# Fitting a nanobody to the helical face of ribosomal protein bS16

How does a binder grip a surface on which a few hydrophobic side chains lie among many polar and charged ones? Covering the hydrophobic groups is favorable, but any polar group buried along the way needs a partner to replace the water it loses. A largely helical face of small ribosomal subunit protein bS16, from Pseudomonas syringae pv. syringae, poses this problem.

Target sequence: MLTIRLALGGSKKRPFYHLTVTDSRNARDGSHKEQVGFFNPVARGQEIRLSVNEERVNYWLSVGAQTSERVAQLLKEHNKTKAAA

Starting nanobody (VHH): EVQLVESGGGLVQPGGSLRLSCAASGRTSDIIYEAWYRQAPGKGRELVAGILLGTRTLYADSVKGRFTISRDNAKNTLYLQMNSLRPEDTAVYYCVAITVDDDEGNPLSAKASTYWGQGTLVTVSS

The predicted pose of the binder on its target:
């Protein structure tokens, strides 16, 4: 099953996440198919907190990918931020 | 919960145009993704066009330049403008929406759900 989920890319003190498309059926490899954004929960100053590659997310959703709960929340947050700007 | 109702299908000559509509009702503010799919007789469903967050569009190569997906936020209605129609565009067209639903009072329980319309038939024939 194709899923867009967060994958840890940073450390415990400086967590940084990639929005990663994975196929759960490939459990041995756990292989990711694509990184489609990032989430920096500890972003400071001019750092970008959430970046979504909308074209690639559009593609994966269009071929039936699901999202984890956390990614679903981040997409909704992203949408609200765009509307407010 | 979201309900999707398609309309606008029908019989049209090659080279003609149709505009499909998909009216959404219910908790439409939770919609993050909408798309049109189609299914020709004897074939699987295939993507026609998608729109993410009301702005970013994607088209199948077979319809690029001929079809336009758009959304009227005031009416909560998704459109597919189909121009230069060909016999191979004959199919049942489905509207799809993906929503993110937070449980009331618990934002950590966000859940994505997918909803399909019933389909509208488009026939392109002389």

All structures and binding effects here come from computation, not experiment. Residues are numbered sequentially along each chain, not by an antibody scheme. Mutations are always in the binder, and each design is built on and compared with the reference, the best design so far. The first reference is the starting nanobody, which cannot be reliably placed on the target.

## Ile51→Val/Arg56→Phe

Q: What does Ile51→Val/Arg56→Phe do in the CDR2 loop?

A: The pair is predicted to diminish binding. It shortens one hydrophobic side chain and trades a positive charge for an aromatic ring. Neither this design nor the reference has a trustworthy pose, so contacts cannot explain the loss, and the two effects cannot be separated.

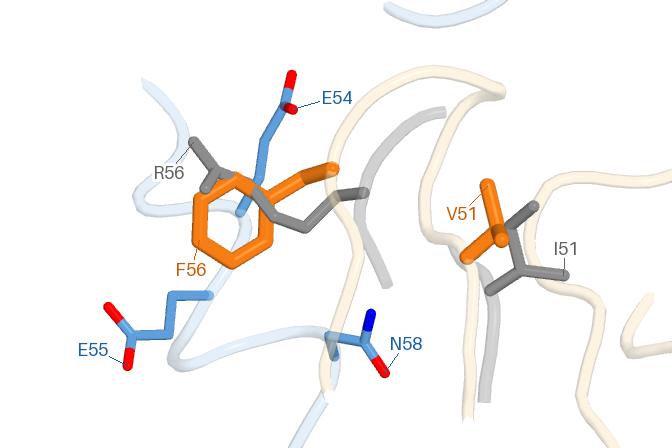
Arg56→Phe and Ile51→Val with target Glu54, Glu55 and Asn58, showing old side chains in gray, new ones in orange and target residues in blue. Throughout, dashed lines are the polar contacts of just the one model drawn; the discussion ignores those that don't recur across predictions.

## Gly50→Pro/Ile98→Val

Q: How does Gly50→Pro/Ile98→Val, spanning CDR2 and CDR3, fare?

A: Predicted affinity is lower. Proline restricts a backbone that glycine leaves flexible, and valine removes a little bulk. Either might be responsible, and the binding geometry remains uncertain.

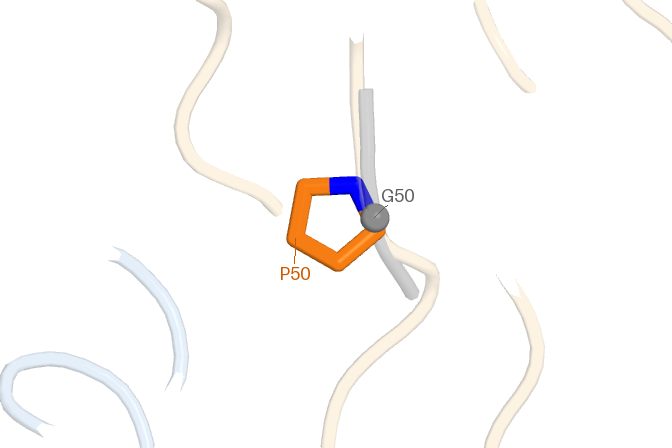
Gly50→Pro, with the old binder laid onto the new pose and no target residue near enough to draw.

## Thr57→Ile/Asn106→Asp

Q: What follows from Thr57→Ile/Asn106→Asp?

A: Predicted binding stays about the same, so the reference stands. CDR2 loses a hydroxyl and CDR3 gains a negative charge, but the binder still has no well-defined position on the target.

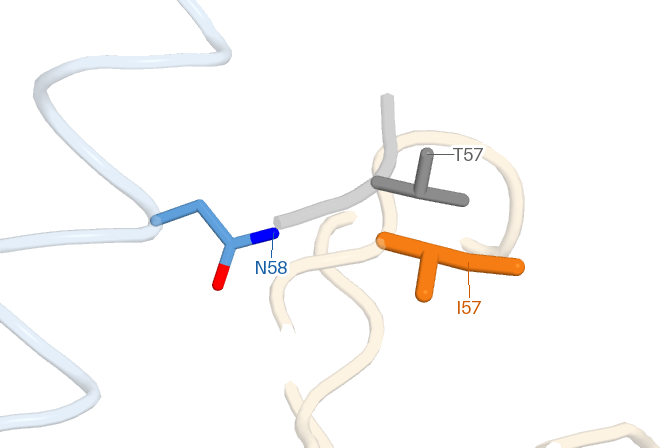
Thr57→Ile with target Asn58.

## Leu58→Ile

Q: Does Leu58→Ile in CDR2 make a difference?

A: It leaves predicted affinity essentially unchanged and is not kept. The two side chains share their size and hydrophobic character, differing in where they branch. There are no dependable contacts to compare.

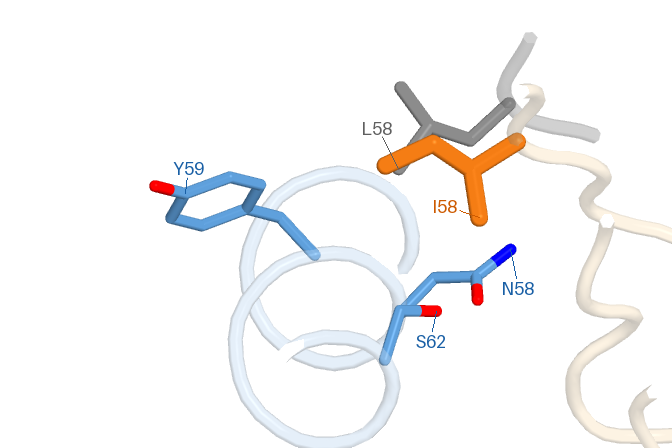
Leu58→Ile with target Asn58, Tyr59 and Ser62.

## Tyr33→Phe

Q: What happens when Tyr33→Phe removes a hydroxyl from CDR1?

A: The mutation is predicted to diminish binding. Since the ring stays, a polar group may be useful here, although the poses are too uncertain to identify a partner.

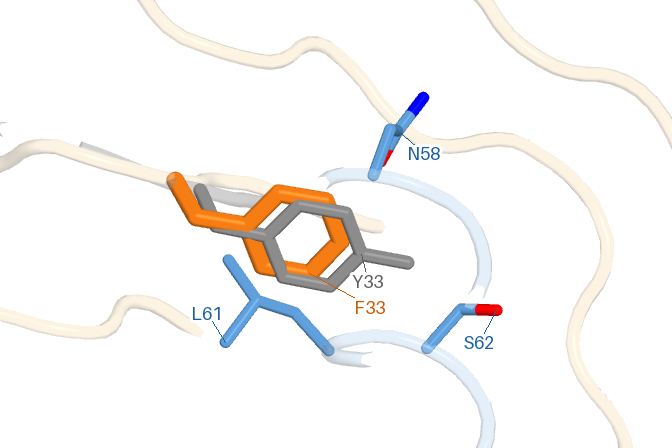
Tyr33→Phe with target Asn58, Leu61 and Ser62.

## Leu52→Ile

Q: How does Leu52→Ile in CDR2 compare with the reference?

A: Its predicted affinity is lower. Branching next to the backbone may suit this loop less well, but that is an inference from chemistry, with no reliable interface to check it against.

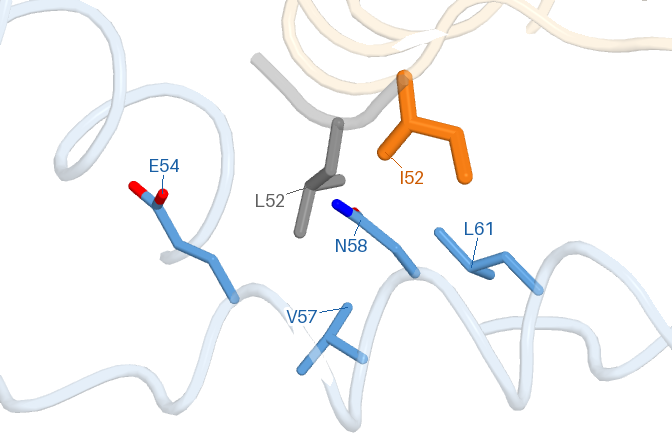
Leu52→Ile with target Glu54, Val57, Asn58 and Leu61.

## Tyr33→Leu

Q: What is the effect of an aliphatic side chain in CDR1, through Tyr33→Leu?

A: This is predicted to diminish binding. Leucine is hydrophobic but lacks both the flat ring and the hydroxyl, which suggests that hydrophobicity alone is not enough here. The binder's placement is again unresolved.

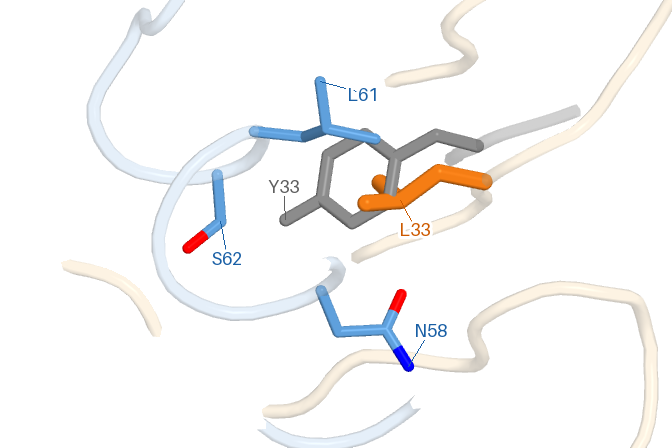
Tyr33→Leu with target Asn58, Leu61 and Ser62.

## Ile31→Asn

Q: What comes of making CDR1 more polar with Ile31→Asn?

A: Predicted affinity is far higher, and this design becomes the reference. The binder now has a defined pose, with its Tyr33 against target Leu61 and Ser62 and its Asp30 paired with target Lys76. Yet Asn31 itself makes no consistent contact with the target, so the benefit is probably indirect. Asparagine may tolerate solvent exposure better, or allow a loop shape that isoleucine resists.

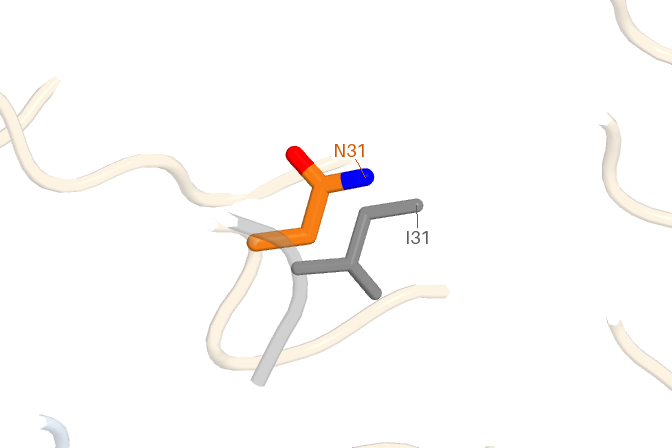
Ile31→Asn, with no target residue close enough to show.

## Ala110→Leu

Q: How does the interface respond to Ala110→Leu in CDR3?

A: The mutation is predicted to diminish binding sharply. In the reference, alanine rests against target Gln73, whereas with leucine the binder loses its defined pose. A likely reading is that the loop lies too close to the helix to admit a larger group.

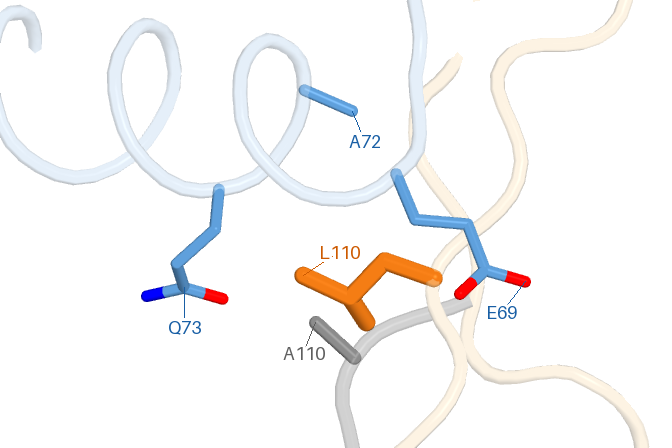
Ala110→Leu with target Glu69, Ala72 and Gln73.

## Asp30→Val

Q: What happens when Asp30→Val takes a charge out of CDR1?

A: Predicted affinity hardly moves, and the reference keeps aspartate. Valine still lies against target Lys76 but cannot form aspartate's salt bridge to it, while binder Pro107 gains contact with target Gln73. These changes may offset each other, or the salt bridge may be worth little in competition with water.

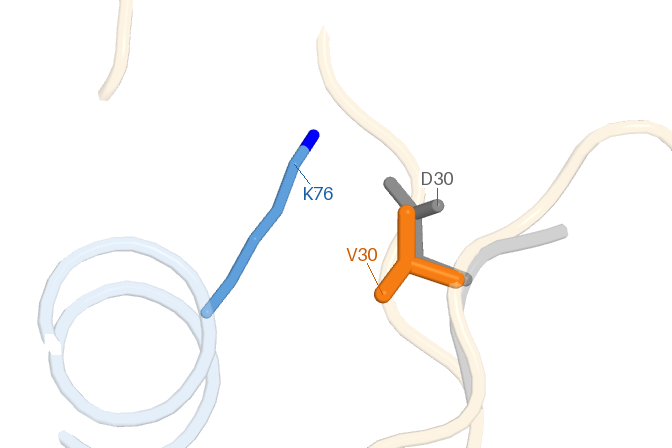
Asp30→Val with target Lys76.

## Tyr33→Trp

Q: What does the larger ring system of Tyr33→Trp do?

A: It is predicted to boost binding, and Trp33 joins Asn31 in the reference. Tryptophan keeps tyrosine's contacts with target Leu61 and Ser62 and adds a hydrogen bond to target Asn58, although binder Arg56 stops packing against that asparagine. A broad aromatic face carrying a hydrogen-bond donor seems to suit this mixed patch, consistent with the poorer predictions for phenylalanine and leucine.

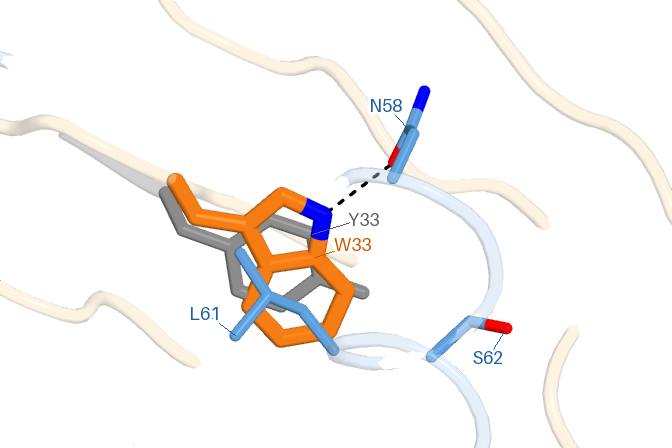
Tyr33→Trp with target Asn58, Leu61 and Ser62.

## Leu53→Phe/Ala112→Leu

Q: How does adding bulk to CDR2 and CDR3 with Leu53→Phe/Ala112→Leu turn out?

A: Predicted affinity is higher, and both mutations pass into the reference. Where binder Leu53 touches target Leu75 and Asn79, phenylalanine leaves Leu75, keeps Asn79 and reaches Glu54, His78 and Lys82. Binder position 112 exchanges a backbone hydrogen bond to target Glu69 for packing against Thr67 and Ala72.

Other contacts shift too. Binder Asn31 gains a backbone hydrogen bond to target Asn79, binder Ile32 moves from target Ala72 to Asn79, and binder Ala110 picks up target Ala72. Fuller coverage of the helical face plausibly explains the gain, but neither mutation can be credited alone.

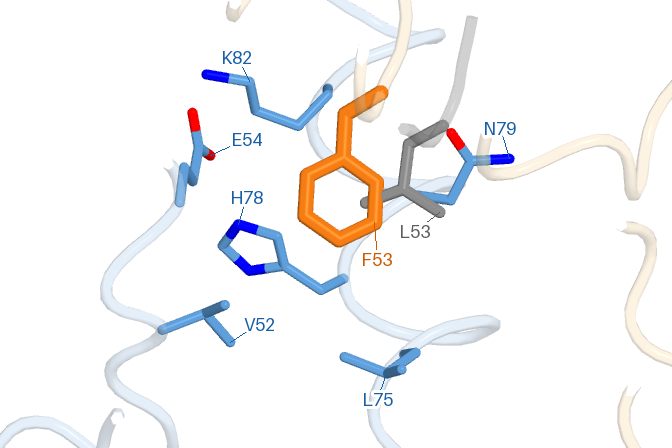
Leu53→Phe with target Val52, Glu54, Leu75, His78, Asn79 and Lys82.

## Trp33→Leu

Q: Where does Trp33→Leu leave the design?

A: Its predicted affinity is far lower. Tryptophan's hydrogen bond to target Asn58 and its fit against Leu61 and Ser62 give way to a complex with no dependable geometry. Leucine offers neither a ring nor a side-chain donor, which probably accounts for the drop.

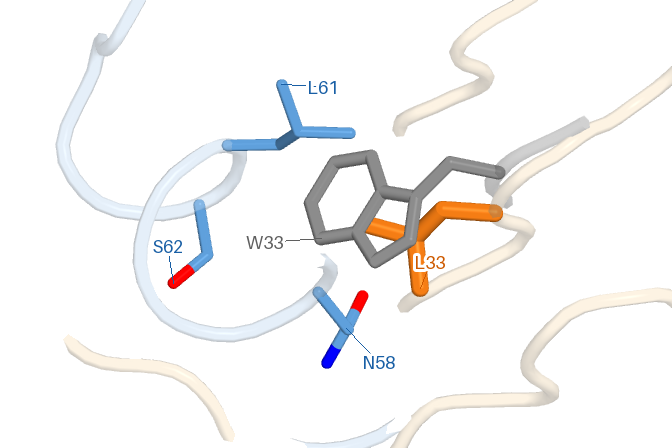
Trp33→Leu with target Asn58, Leu61 and Ser62.

## Trp33→Thr

Q: What about a small polar residue there, through Trp33→Thr?

A: It is predicted to diminish binding greatly. Threonine only grazes target Asn58, Leu61 and Ser62, the hydrogen bond disappears, and binder Asp30 no longer packs against target Lys76. A donor apparently achieves little without the reach and surface of a large ring.

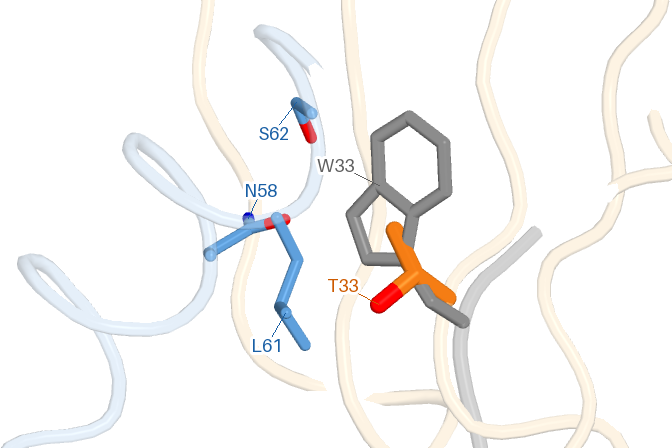
Trp33→Thr with target Asn58, Leu61 and Ser62.

## Ala110→Lys

Q: What results from the long, charged side chain of Ala110→Lys?

A: Predicted affinity is much lower. Alanine nestles against target Ala72 and Gln73, while the lysine design cannot be placed with confidence. Since hydrophobic leucine and charged lysine fare alike, size is the likeliest shared problem.

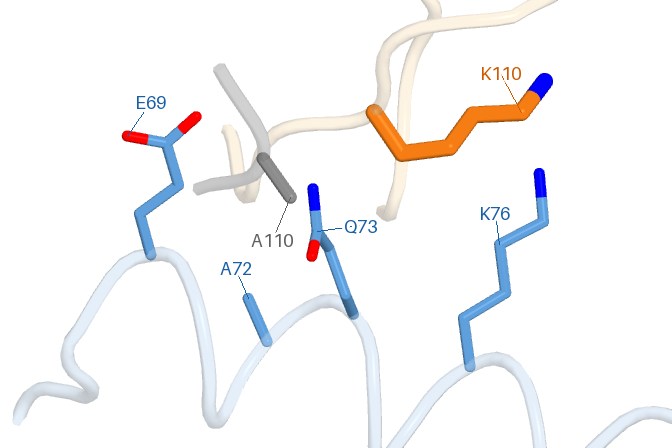
Ala110→Lys with target Glu69, Ala72, Gln73 and Lys76.

## Pro107→Lys

Q: How is lysine received elsewhere in CDR3, as Pro107→Lys?

A: Predicted binding is about level with the reference, which stays as it is. Lysine lies against target Gln73, which proline only brushes, but binder Leu112 loses contact with target Ala72. The gain and the loss may cancel.

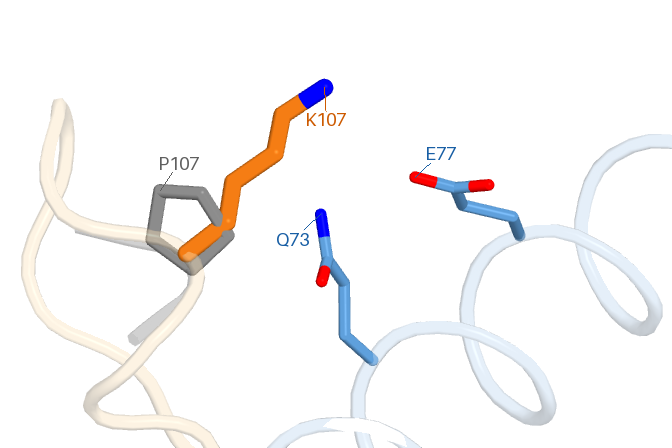
Pro107→Lys with target Gln73 and Glu77.

## Phe53→Ser

Q: What does Phe53→Ser do in CDR2?

A: It is predicted to diminish binding severely. Phenylalanine spans target Glu54, His78, Asn79 and Lys82, and with serine no reliable pose emerges. Those residues are polar, but their carbon chains and flat groups offer packing surface that serine is presumably too small to cover.

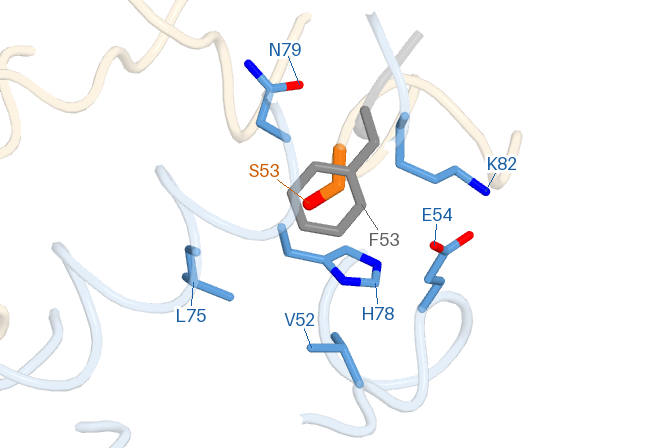
Phe53→Ser laid onto the earlier design's pose, with target Val52, Glu54, Leu75, His78, Asn79 and Lys82.

## Asp30→Ser

Q: Does Asp30→Ser in CDR1 alter the picture?

A: Predicted affinity is much the same, and the mutation is not carried forward. Serine gives up the salt bridge and scarcely reaches target Lys76. Together with the valine result, this suggests that the charge pair contributes little net binding energy in the model.

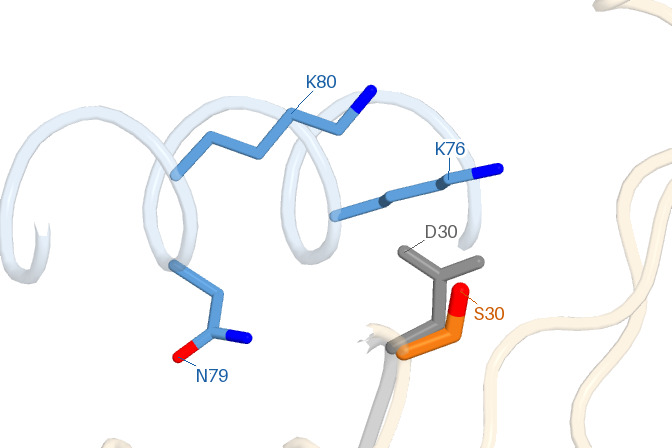
Asp30→Ser with target Lys76, Asn79 and Lys80.

## Ser29→Leu

Q: What is the outcome of Ser29→Leu, next door in CDR1?

A: Predicted affinity is lower. Serine lightly touches target Asn79, while leucine finds no lasting contact. Binder Asp30 also loses its packing and salt bridge with target Lys76, and binder Asn31 loses its backbone hydrogen bond to target Asn79. Because the salt bridge appears dispensable, a wider disturbance of the loop is the more plausible cause.

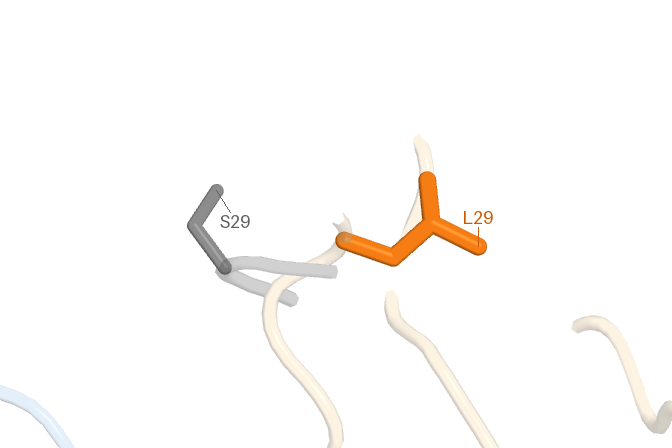
Ser29→Leu, with the old binder laid onto the new pose and no target residue within drawing range.

## Ile31→Asn/Tyr33→Trp/Leu53→Phe/Ala112→Leu

The best design overall carries these four mutations. Its predicted affinity is far higher than that of the starting nanobody, and its interface is modelled with confidence.

Final sequence: EVQLVESGGGLVQPGGSLRLSCAASGRTSDNIWEAWYRQAPGKGRELVAGILFGTRTLYADSVKGRFTISRDNAKNTLYLQMNSLRPEDTAVYYCVAITVDDDEGNPLSAKLSTYWGQGTLVTVSS

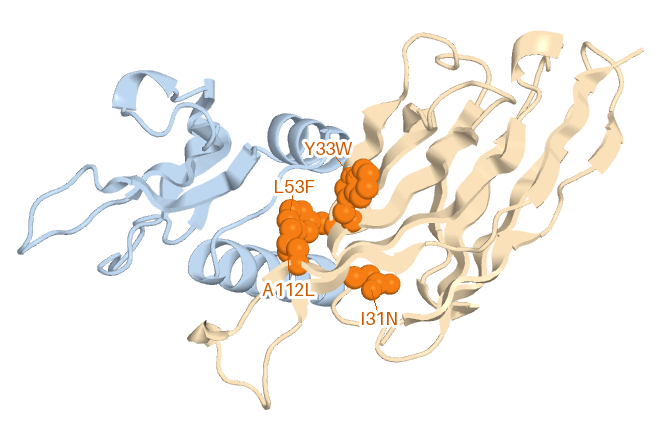
The whole final complex, with the target in pale blue, the binder in pale orange and side chains that differ from the start as orange spheres.

## What does this target want from a binder?

The predictions favor large side chains laid across the helices. Binder position 33 does best with tryptophan, which covers target Leu61 and Ser62 and hydrogen-bonds to Asn58. Binder Phe53, against target Glu54, His78, Asn79 and Lys82, is favored jointly with binder Leu112, against target Thr67 and Ala72. Leucine is preferred to isoleucine at binder position 52, beside target Glu54, Val57 and Asn58.

Around them, binder Ile32 and Val100 add hydrophobic packing, binder Arg56 and Asp102 form salt bridges with target Glu54 and Lys76 respectively, and the binder's framework residues Tyr37 and Leu47 meet target Ser62. No design isolates their contributions.

In the binder's CDR1, the predictions favor small polar residues over hydrophobic ones at positions 29 and 31, while position 30 accepts aspartate, valine or serine. The largest predicted losses mark what to avoid: replacing the ring at 33 with leucine or threonine, shrinking 53 to serine, and putting a bulky side chain at 110, where alanine fits closely against the target.